Student: The target is an ArsR family transcriptional regulator: MIVVPDKTMKLKYSIIGAGSRILKELDTPQTVSSLWEKVRHSDEVGTFDKYVLILDFLYALGLIEFKEGLLKKVNKNDKEGQMR

The starting antibody Fv, numbered sequentially along each chain, is: VH: EVQLQESGPSLVKPSQTLSLTCSVTGDSIASDVWSWIRKFPGNKLEYMGYILNPHMIYYHPSLKSRISITRDTSKNQYYLQLNSVTTEDTATYYCARFPMDYWGQGTSVTVSS VL: DIVLTQSPATLSVTPGDSVSLSCRASQSVGSYLHWYQQKSHESPRLLIKYADERASGIPSRFSGSGSGTDFTLSINSVETEDFGMYFCQQDYSSPYTFGGGTKLEIK

Predicted complex (target, then binder):
């Protein structure tokens, strides 16, 4: 176990839980505003600042993409298995 | 408290590039979504676009070919570039924090020969 | 593009009157409709978000209602500081659009 501050561990677990909630809503592609309205009452997401952080995190992990104002879940079988 | 302030030229010649800066205090531009809006003579408002991060940038489709929104997190600033301007781009330009709870004071830009 | 039509274009009233401002969308925007006030020489100020939620610091005399295509901003007992422009805005669908505005002016 890492003796790193508890805040770092809490943030990681909170982002993972909130990320899963967001990915579930993205079964349908949608705008940043539309997705925010659906998740803003969730305790896992909480604030708009955290919502933005989660989106940035999911994008960096390659789990979502953004095109023409729409957020989409990344499909594992997309483009012959080479996703970036 | 969050504050936004637009800066840039007040007069631009047709075919040139309009470049504006939004300086932000009281919040980190890396942690929020930042917009550009303009108001034409006659009180018509247009949502031009926003930047969430360098990979998540939204542009109004009619502007997509000539607009660029970028940011510099080290200066806590974000920017608007609008290429190939015409007199129809004459407007007051605002920066705002999405979902638009904080707005800059606005900067008037005239496109004229 | 979703067109937001605001009516009336101008509304002349006496302080103390109660008024309703209309915003009609050309397609459903669900509840993703927001209201802003802009006074002369000032920046817009968010009044109502998501059709009916009052923004922080906004007096209780302002209220919003509606969903889908028909939305109303109501002002109970207009005060002298309320005169100015009122705009609706949708962010349901790209491009995000504004209504043409309603001017609230003193009679």
């Amino acid at each position: 176990m890492i003796v790193v501050p508890d805040k770092t561990m809490k943030l990681k677990y909170s982002i993972i839980g909130a990320g899963s909630r967001i990915l579930k809503e993205l079964d349908t592609p949608q705008t940043v505003s539309s997705l925010w309205e659906k998740v803003r009452h969730s305790d896992e997401v909480g604030t708009f600042d955290k919502y933005v952080l989660i989106l940035d995190f999911l994008y960096a992990l390659g789990l979502i993409e953004f095109k023409e104002g729409l957020l989409k879940k990344v499909n594992k079988n997309d483009k012959e298995g080479q996703m970036r | 408290e969050v504050q936004l302030q637009e800066s840039g030229p007040s007069l631009v010649k047709p075919s040139q590039t309009l470049s504006l800066t939004c300086s932000v205090t009281g919040d980190s531009i890396a942690s929020d979504v930042w917009s550009w809006i303009r108001k034409f003579p006659g009180n018509k408002l247009e949502y031009m676009g926003y930047i969430l991060n360098p990979h998540m940038i939204y542009y109004h489709p009619s502007l997509k070919s000539r607009i660029s929104i970028t940011r510099d997190t080290s200066k806590n600033q974000y920017y608007l570039q609008l290429n190939s301007v015409t007199t129809e781009d004459t407007a007051t330009y605002y920066c705002a924090r999405f979902p638009m709870d904080y707005w800059g004071q606005g900067t008037s830009v005239t496109v004229s020969s | 593009d979703i067109v937001l039509t605001q009516s009336p274009a101008t509304l002349s009233v006496t302080p103390g009157d109660s008024v309703s401002l209309s915003c009609r969308a050309s397609q459903s925007v669900g509840s993703y409709l927001h209201w802003y006030q802009q006074k002369s020489h000032e920046s817009p100020r968010l009044l109502i978000k998501y059709a009916d939620e009052r923004a922080s610091g906004i007096p209780s005399r302002f209220s919003g209602s509606g969903s889908g295509t028909d939305f109303t901003l109501s002002i109970n007992s207009v005060e002298t500081e309320d005169f100015g422009m009122y705009f609706c805005q949708q962010d349901y669908s790209s491009p995000y659009t504004f209504g043409g505005g309603t001017k609230l002016e003193i009679k």

Tutor: All the structures and binding effects we discuss are computed, not measured.

Student: The first design combines heavy-chain H55F and light-chain S31N. H55 rests against target Y59, while S31 grazes target E37. Is the predicted effect on affinity positive, negative, or null?

Tutor: Negative, so the starting antibody remains the working design. No reliable pose emerges, and neither substitution can be blamed individually.

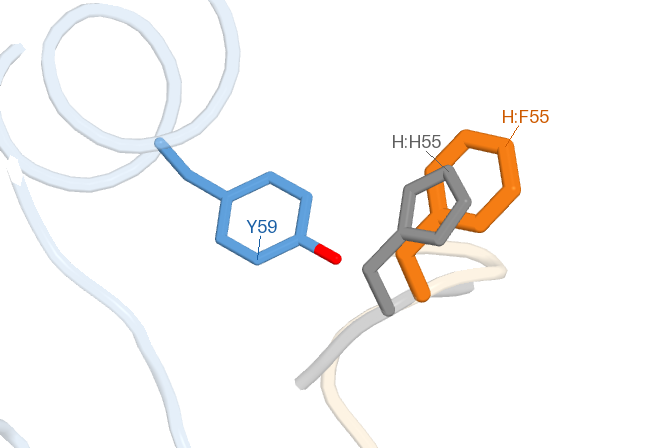
Heavy-chain H55F overlaid on the earlier pose near target Y59, with the old side chain gray, the new one orange and target residues blue. Each close-up shows one of several predicted models, with close polar atoms joined by dashes; the text counts only contacts that most of the models share.

Student: Heavy-chain M56 nestles among target Y59, I64, F66 and L71, and heavy-chain F98 meets target S33 and F48. How would you rate M56E with F98Q for predicted affinity?

Tutor: Strongly negative, most likely. The binding mode is uncertain, but polar replacements probably suit these largely hydrophobic surfaces poorly.

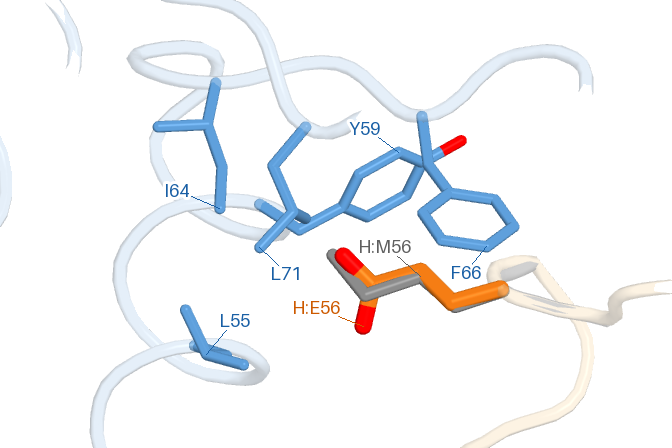
Heavy-chain M56E overlaid on the earlier pose, with target L55, Y59, I64, F66 and L71.

Student: Heavy-chain Y50 lies against target F66, and light-chain S94 brushes target E68. Is Y50S with S94Y likely to harm binding?

Tutor: Yes, it is predicted to be very harmful, with no dependable pose. Lost aromatic packing or crowding by the new tyrosine could be responsible.

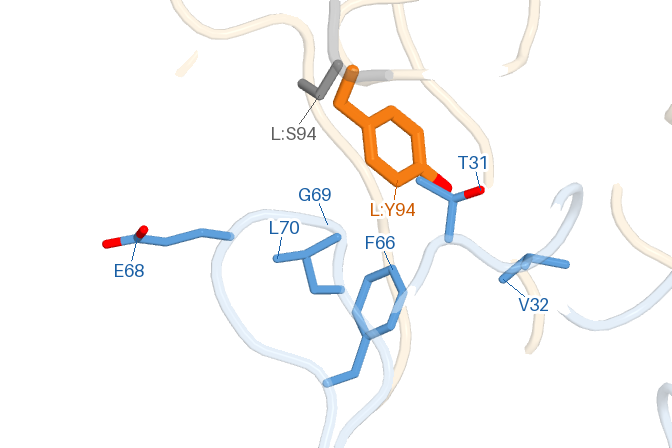
Light-chain S94Y near target T31, F66, E68 and G69.

Student: Light-chain D91, in CDR-L3, touches and hydrogen-bonds to target S33. What is the computed effect of D91L on affinity?

Tutor: Negative. The complex cannot be placed confidently, but leucine's side chain cannot make that hydrogen bond, which may explain the loss.

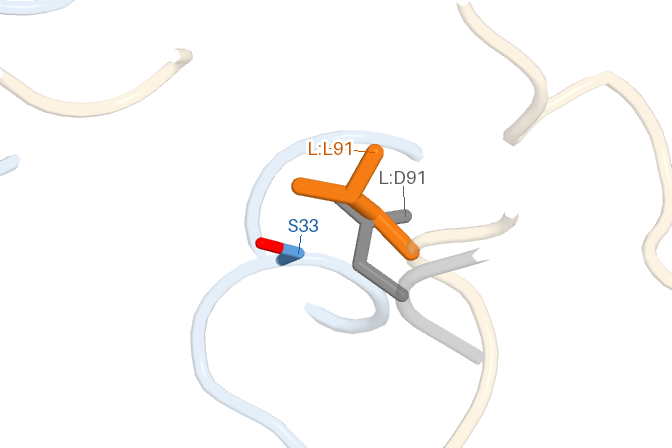
Light-chain D91L beside target S33.

Student: Rate heavy-chain M56W for predicted affinity. That is the CDR-H2 methionine among target Y59, I64, F66 and L71.

Tutor: Strongly negative, most likely, and without a trustworthy pose. Hydrophobicity alone seems insufficient: a flexible methionine may fit where a bulky, rigid ring cannot.

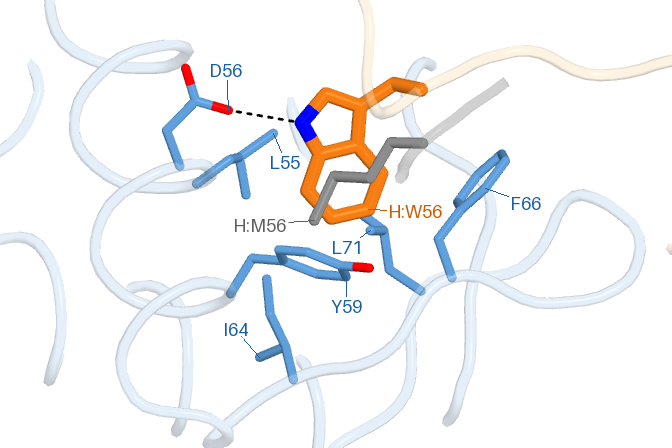
Heavy-chain M56W with target Y59, I64, F66 and L71.

Student: In the same loop, heavy-chain L52 contacts target V52. Is L52F expected to harm binding?

Tutor: Yes, likely very harmful. Its new contacts are uncertain, though phenylalanine may be too large for the space leucine fills.

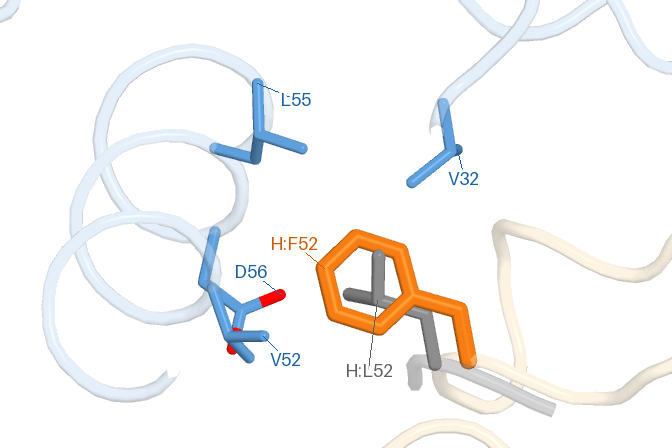
Heavy-chain L52F near target V32, V52, L55 and D56.

Student: Light-chain S31, in CDR-L1, only skims target E37. Is the modelled effect of S31H positive, negative, or null?

Tutor: Negative, with no convincing pose. A larger side chain may be awkward here, but so faint a contact explains little.

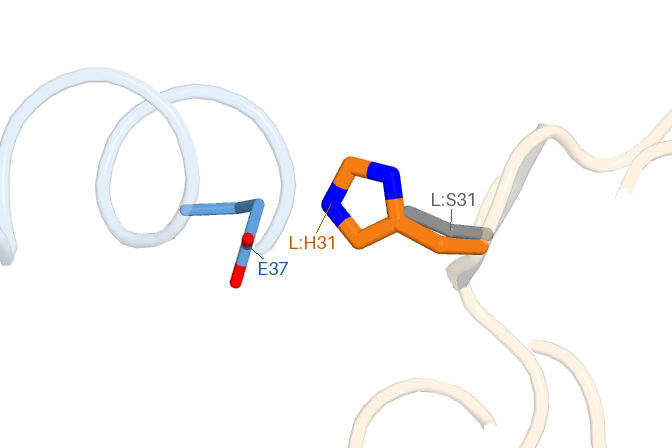
Light-chain S31H beside target E37.

Student: Light-chain Y96 lightly touches target T31, V32 and S33. How does Y96L rate for predicted affinity?

Tutor: Null, most likely, so it is not kept. Leucine grazes only target T31. Gains elsewhere, including a hydrogen bond from light-chain Y50 to target S33, may offset the little that is lost.

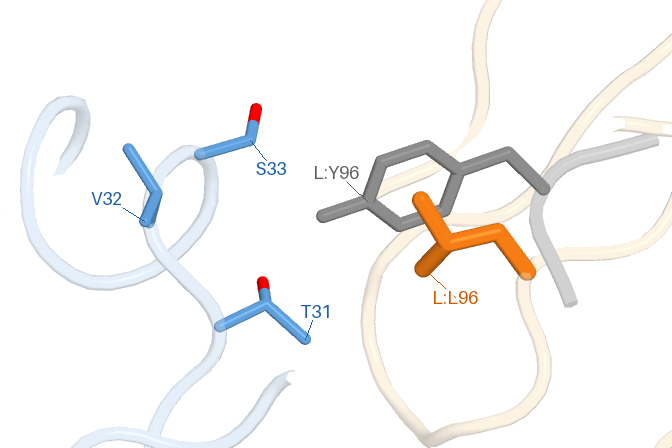
Light-chain Y96L with target T31, V32 and S33.

Student: Next come heavy-chain Y50R and light-chain Y32H. The first tyrosine meets target F66, the second target S34 and E37. Is the pair predicted to harm binding?

Tutor: Yes, likely harmful, and the pose is unresolved. A charge beside target F66 could be unfavorable, but the histidine may also contribute.

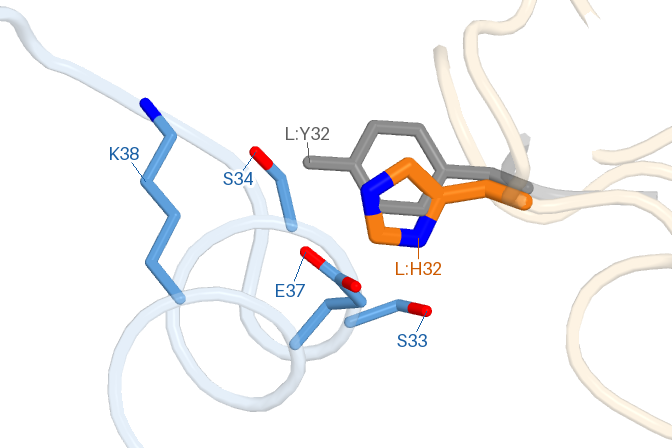
Light-chain Y32H overlaid on the earlier pose, with target S33, S34, E37 and K38.

Student: Heavy-chain D32 sits near target D49, another acid, and light-chain S94 just reaches target E68. What is the predicted effect of D32N with S94T?

Tutor: Strongly positive, and this becomes the working design. N32 packs against target F48, while T94 hydrogen-bonds to the backbone of target E68 and contacts G69. Heavy-chain Y50 gains target V32, and heavy-chain M56 trades target I64 for L55. Relief of charge repulsion and the new contacts plausibly help, but the credit cannot be divided.

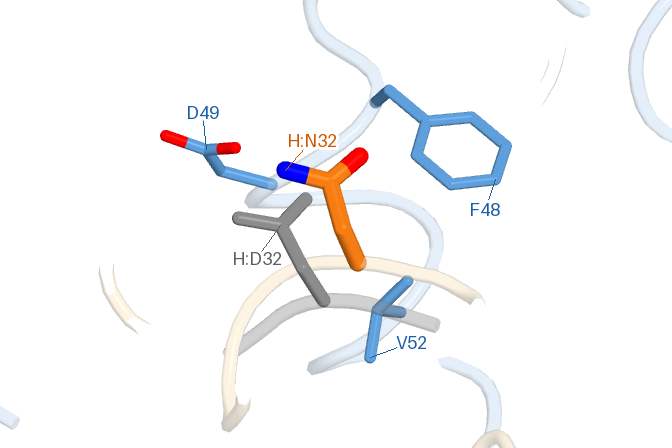
Heavy-chain D32N near target F48, D49 and V52.

Student: Heavy-chain V33, in CDR-H1, leans on target F48. Rate V33S for predicted affinity.

Tutor: Positive, most likely, and it joins the working design. Serine still contacts target F48. Light-chain Y50 gains hydrogen bonds to the side chain and backbone of target S33, while heavy-chain L52 loses target V32. The smaller residue may let the interface settle differently.

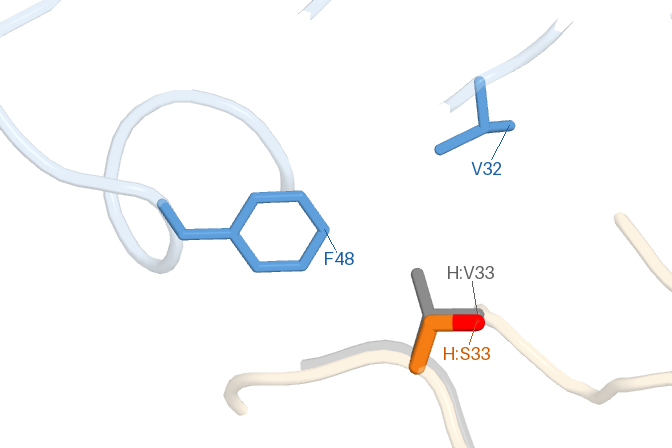
Heavy-chain V33S with target V32 and F48.

Student: Heavy-chain F98, in CDR-H3, now contacts target S33, W36 and F48. Is F98M expected to harm binding?

Tutor: Yes, likely very harmful, so F98 stays. Methionine retains only target F48, suggesting that the broad ring is needed to span this aromatic patch.

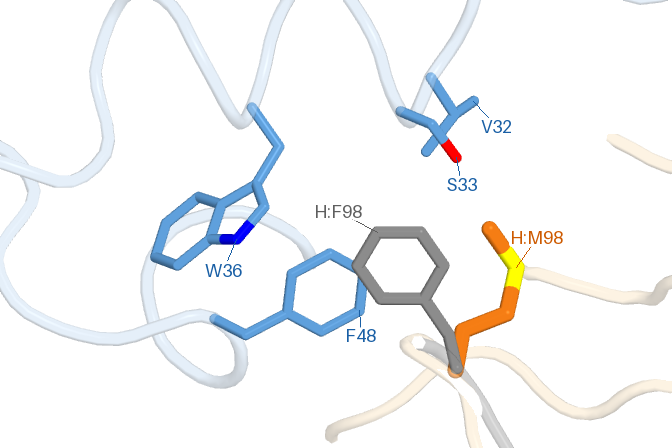
Heavy-chain F98M with target V32, S33, W36 and F48.

Student: Light-chain S93 grazes target T31, and light-chain Y96 now rests against it. Is the computed effect of S93D with Y96M positive, negative, or null?

Tutor: Null, and neither is kept. D93 brushes target T31 and L70, M96 has no lasting contact, and light-chain Y32 loses its hydrogen bond to target E37. Those contacts may matter little, or the substitutions may offset each other.

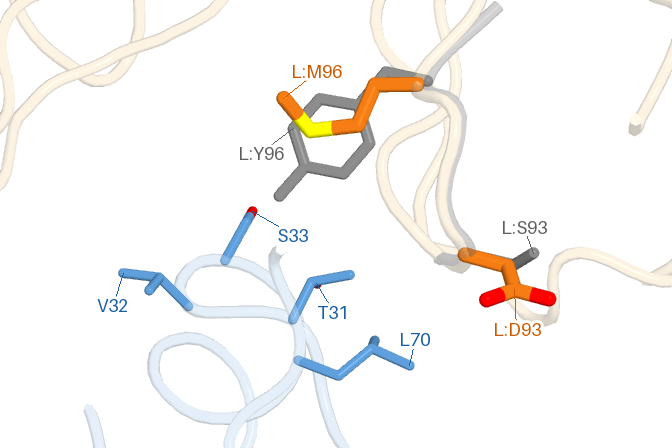
Light-chain Y96M and S93D near target T31, V32, S33 and L70.

Student: Light-chain S31 still skims target E37. How would you rate S31A for predicted affinity?

Tutor: Null, most likely, so serine stays. Alanine makes no stable target contact, suggesting that the hydroxyl contributes little.

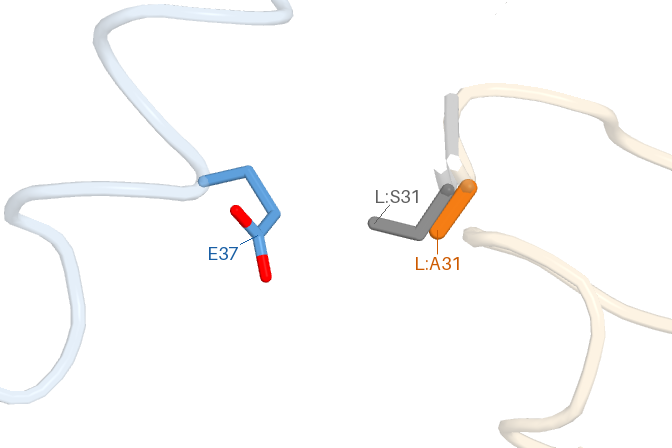
Light-chain S31A beside target E37.

Student: Light-chain Y32 lies against target S34 and E37 and hydrogen-bonds to the latter. Is Y32N predicted to harm binding?

Tutor: No, likely beneficial, and it enters the working design. N32 keeps target S34 and hydrogen-bonds to target S33, while light-chain Y50 gains target W36. These gains appear to outweigh the costs, which include light-chain T94 losing its hydrogen bond and heavy-chain D27 approaching the like-charged target D49.

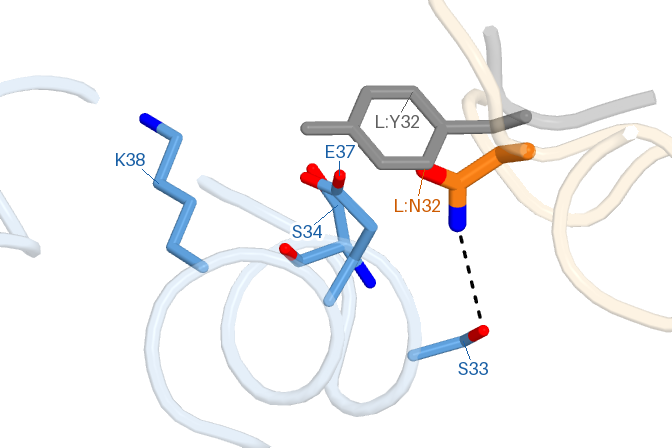
Light-chain Y32N with target S33, S34, E37 and K38.

Student: Heavy-chain N32 contacts target F48. What is the modelled effect of N32Q on affinity?

Tutor: Null, so asparagine stays. Glutamine instead touches and hydrogen-bonds to target D49. Either neutral amide seems acceptable beside that acid.

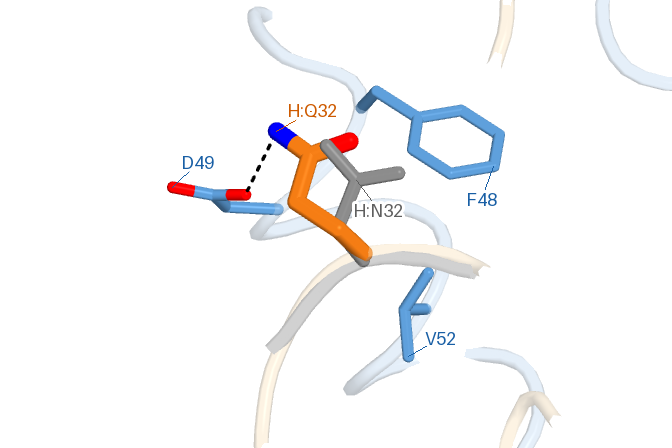
Heavy-chain N32Q near target F48, D49 and V52.

Student: Which design comes out best overall?

Tutor: The one carrying heavy-chain D32N and V33S with light-chain Y32N and S94T. It is predicted to bind far better than the start, with a confidently modelled interface. Its sequence is: VH: EVQLQESGPSLVKPSQTLSLTCSVTGDSIASNSWSWIRKFPGNKLEYMGYILNPHMIYYHPSLKSRISITRDTSKNQYYLQLNSVTTEDTATYYCARFPMDYWGQGTSVTVSS VL: DIVLTQSPATLSVTPGDSVSLSCRASQSVGSNLHWYQQKSHESPRLLIKYADERASGIPSRFSGSGSGTDFTLSINSVETEDFGMYFCQQDYSTPYTFGGGTKLEIK

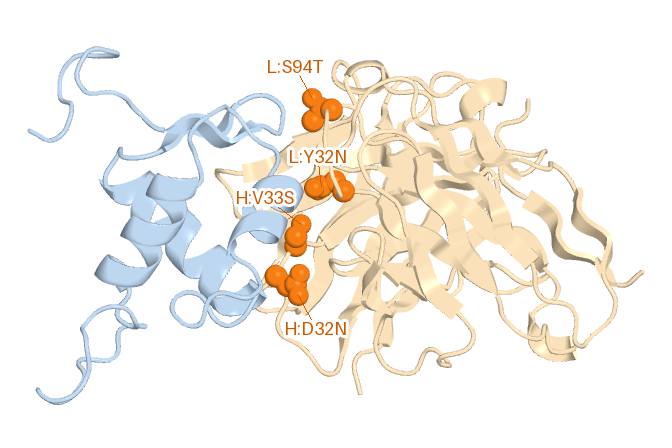
The final complex, with the target pale blue, the binder pale orange and the substituted side chains as orange spheres.

Student: What does this target want from a binder?

Tutor: The predictions favor a closely fitted hydrophobic core from the heavy chain: aromatic F98 against target W36 and F48, flexible M56 among target L55, Y59, F66 and L71, and L52 against target V32 and V52. Heavy-chain Y50 on target F66 probably belongs here too, although it is only changed in pairs.

Around that core they favor hydrogen bonds to target S33 from light-chain N32, Y50 and D91, and a small serine at heavy-chain 33. A neutral amide at heavy-chain 32 and threonine at light-chain 94 are favored together. Salt bridges from heavy-chain K64 to target E68 and light-chain E53 to target R40 persist, but their importance is untested.

The predictions argue against bulky rings at heavy-chain 52 and 56, losing the ring at heavy-chain 98, a hydrophobic replacement at light-chain 91, and probably a larger residue at light-chain 31 or an acid at heavy-chain 32.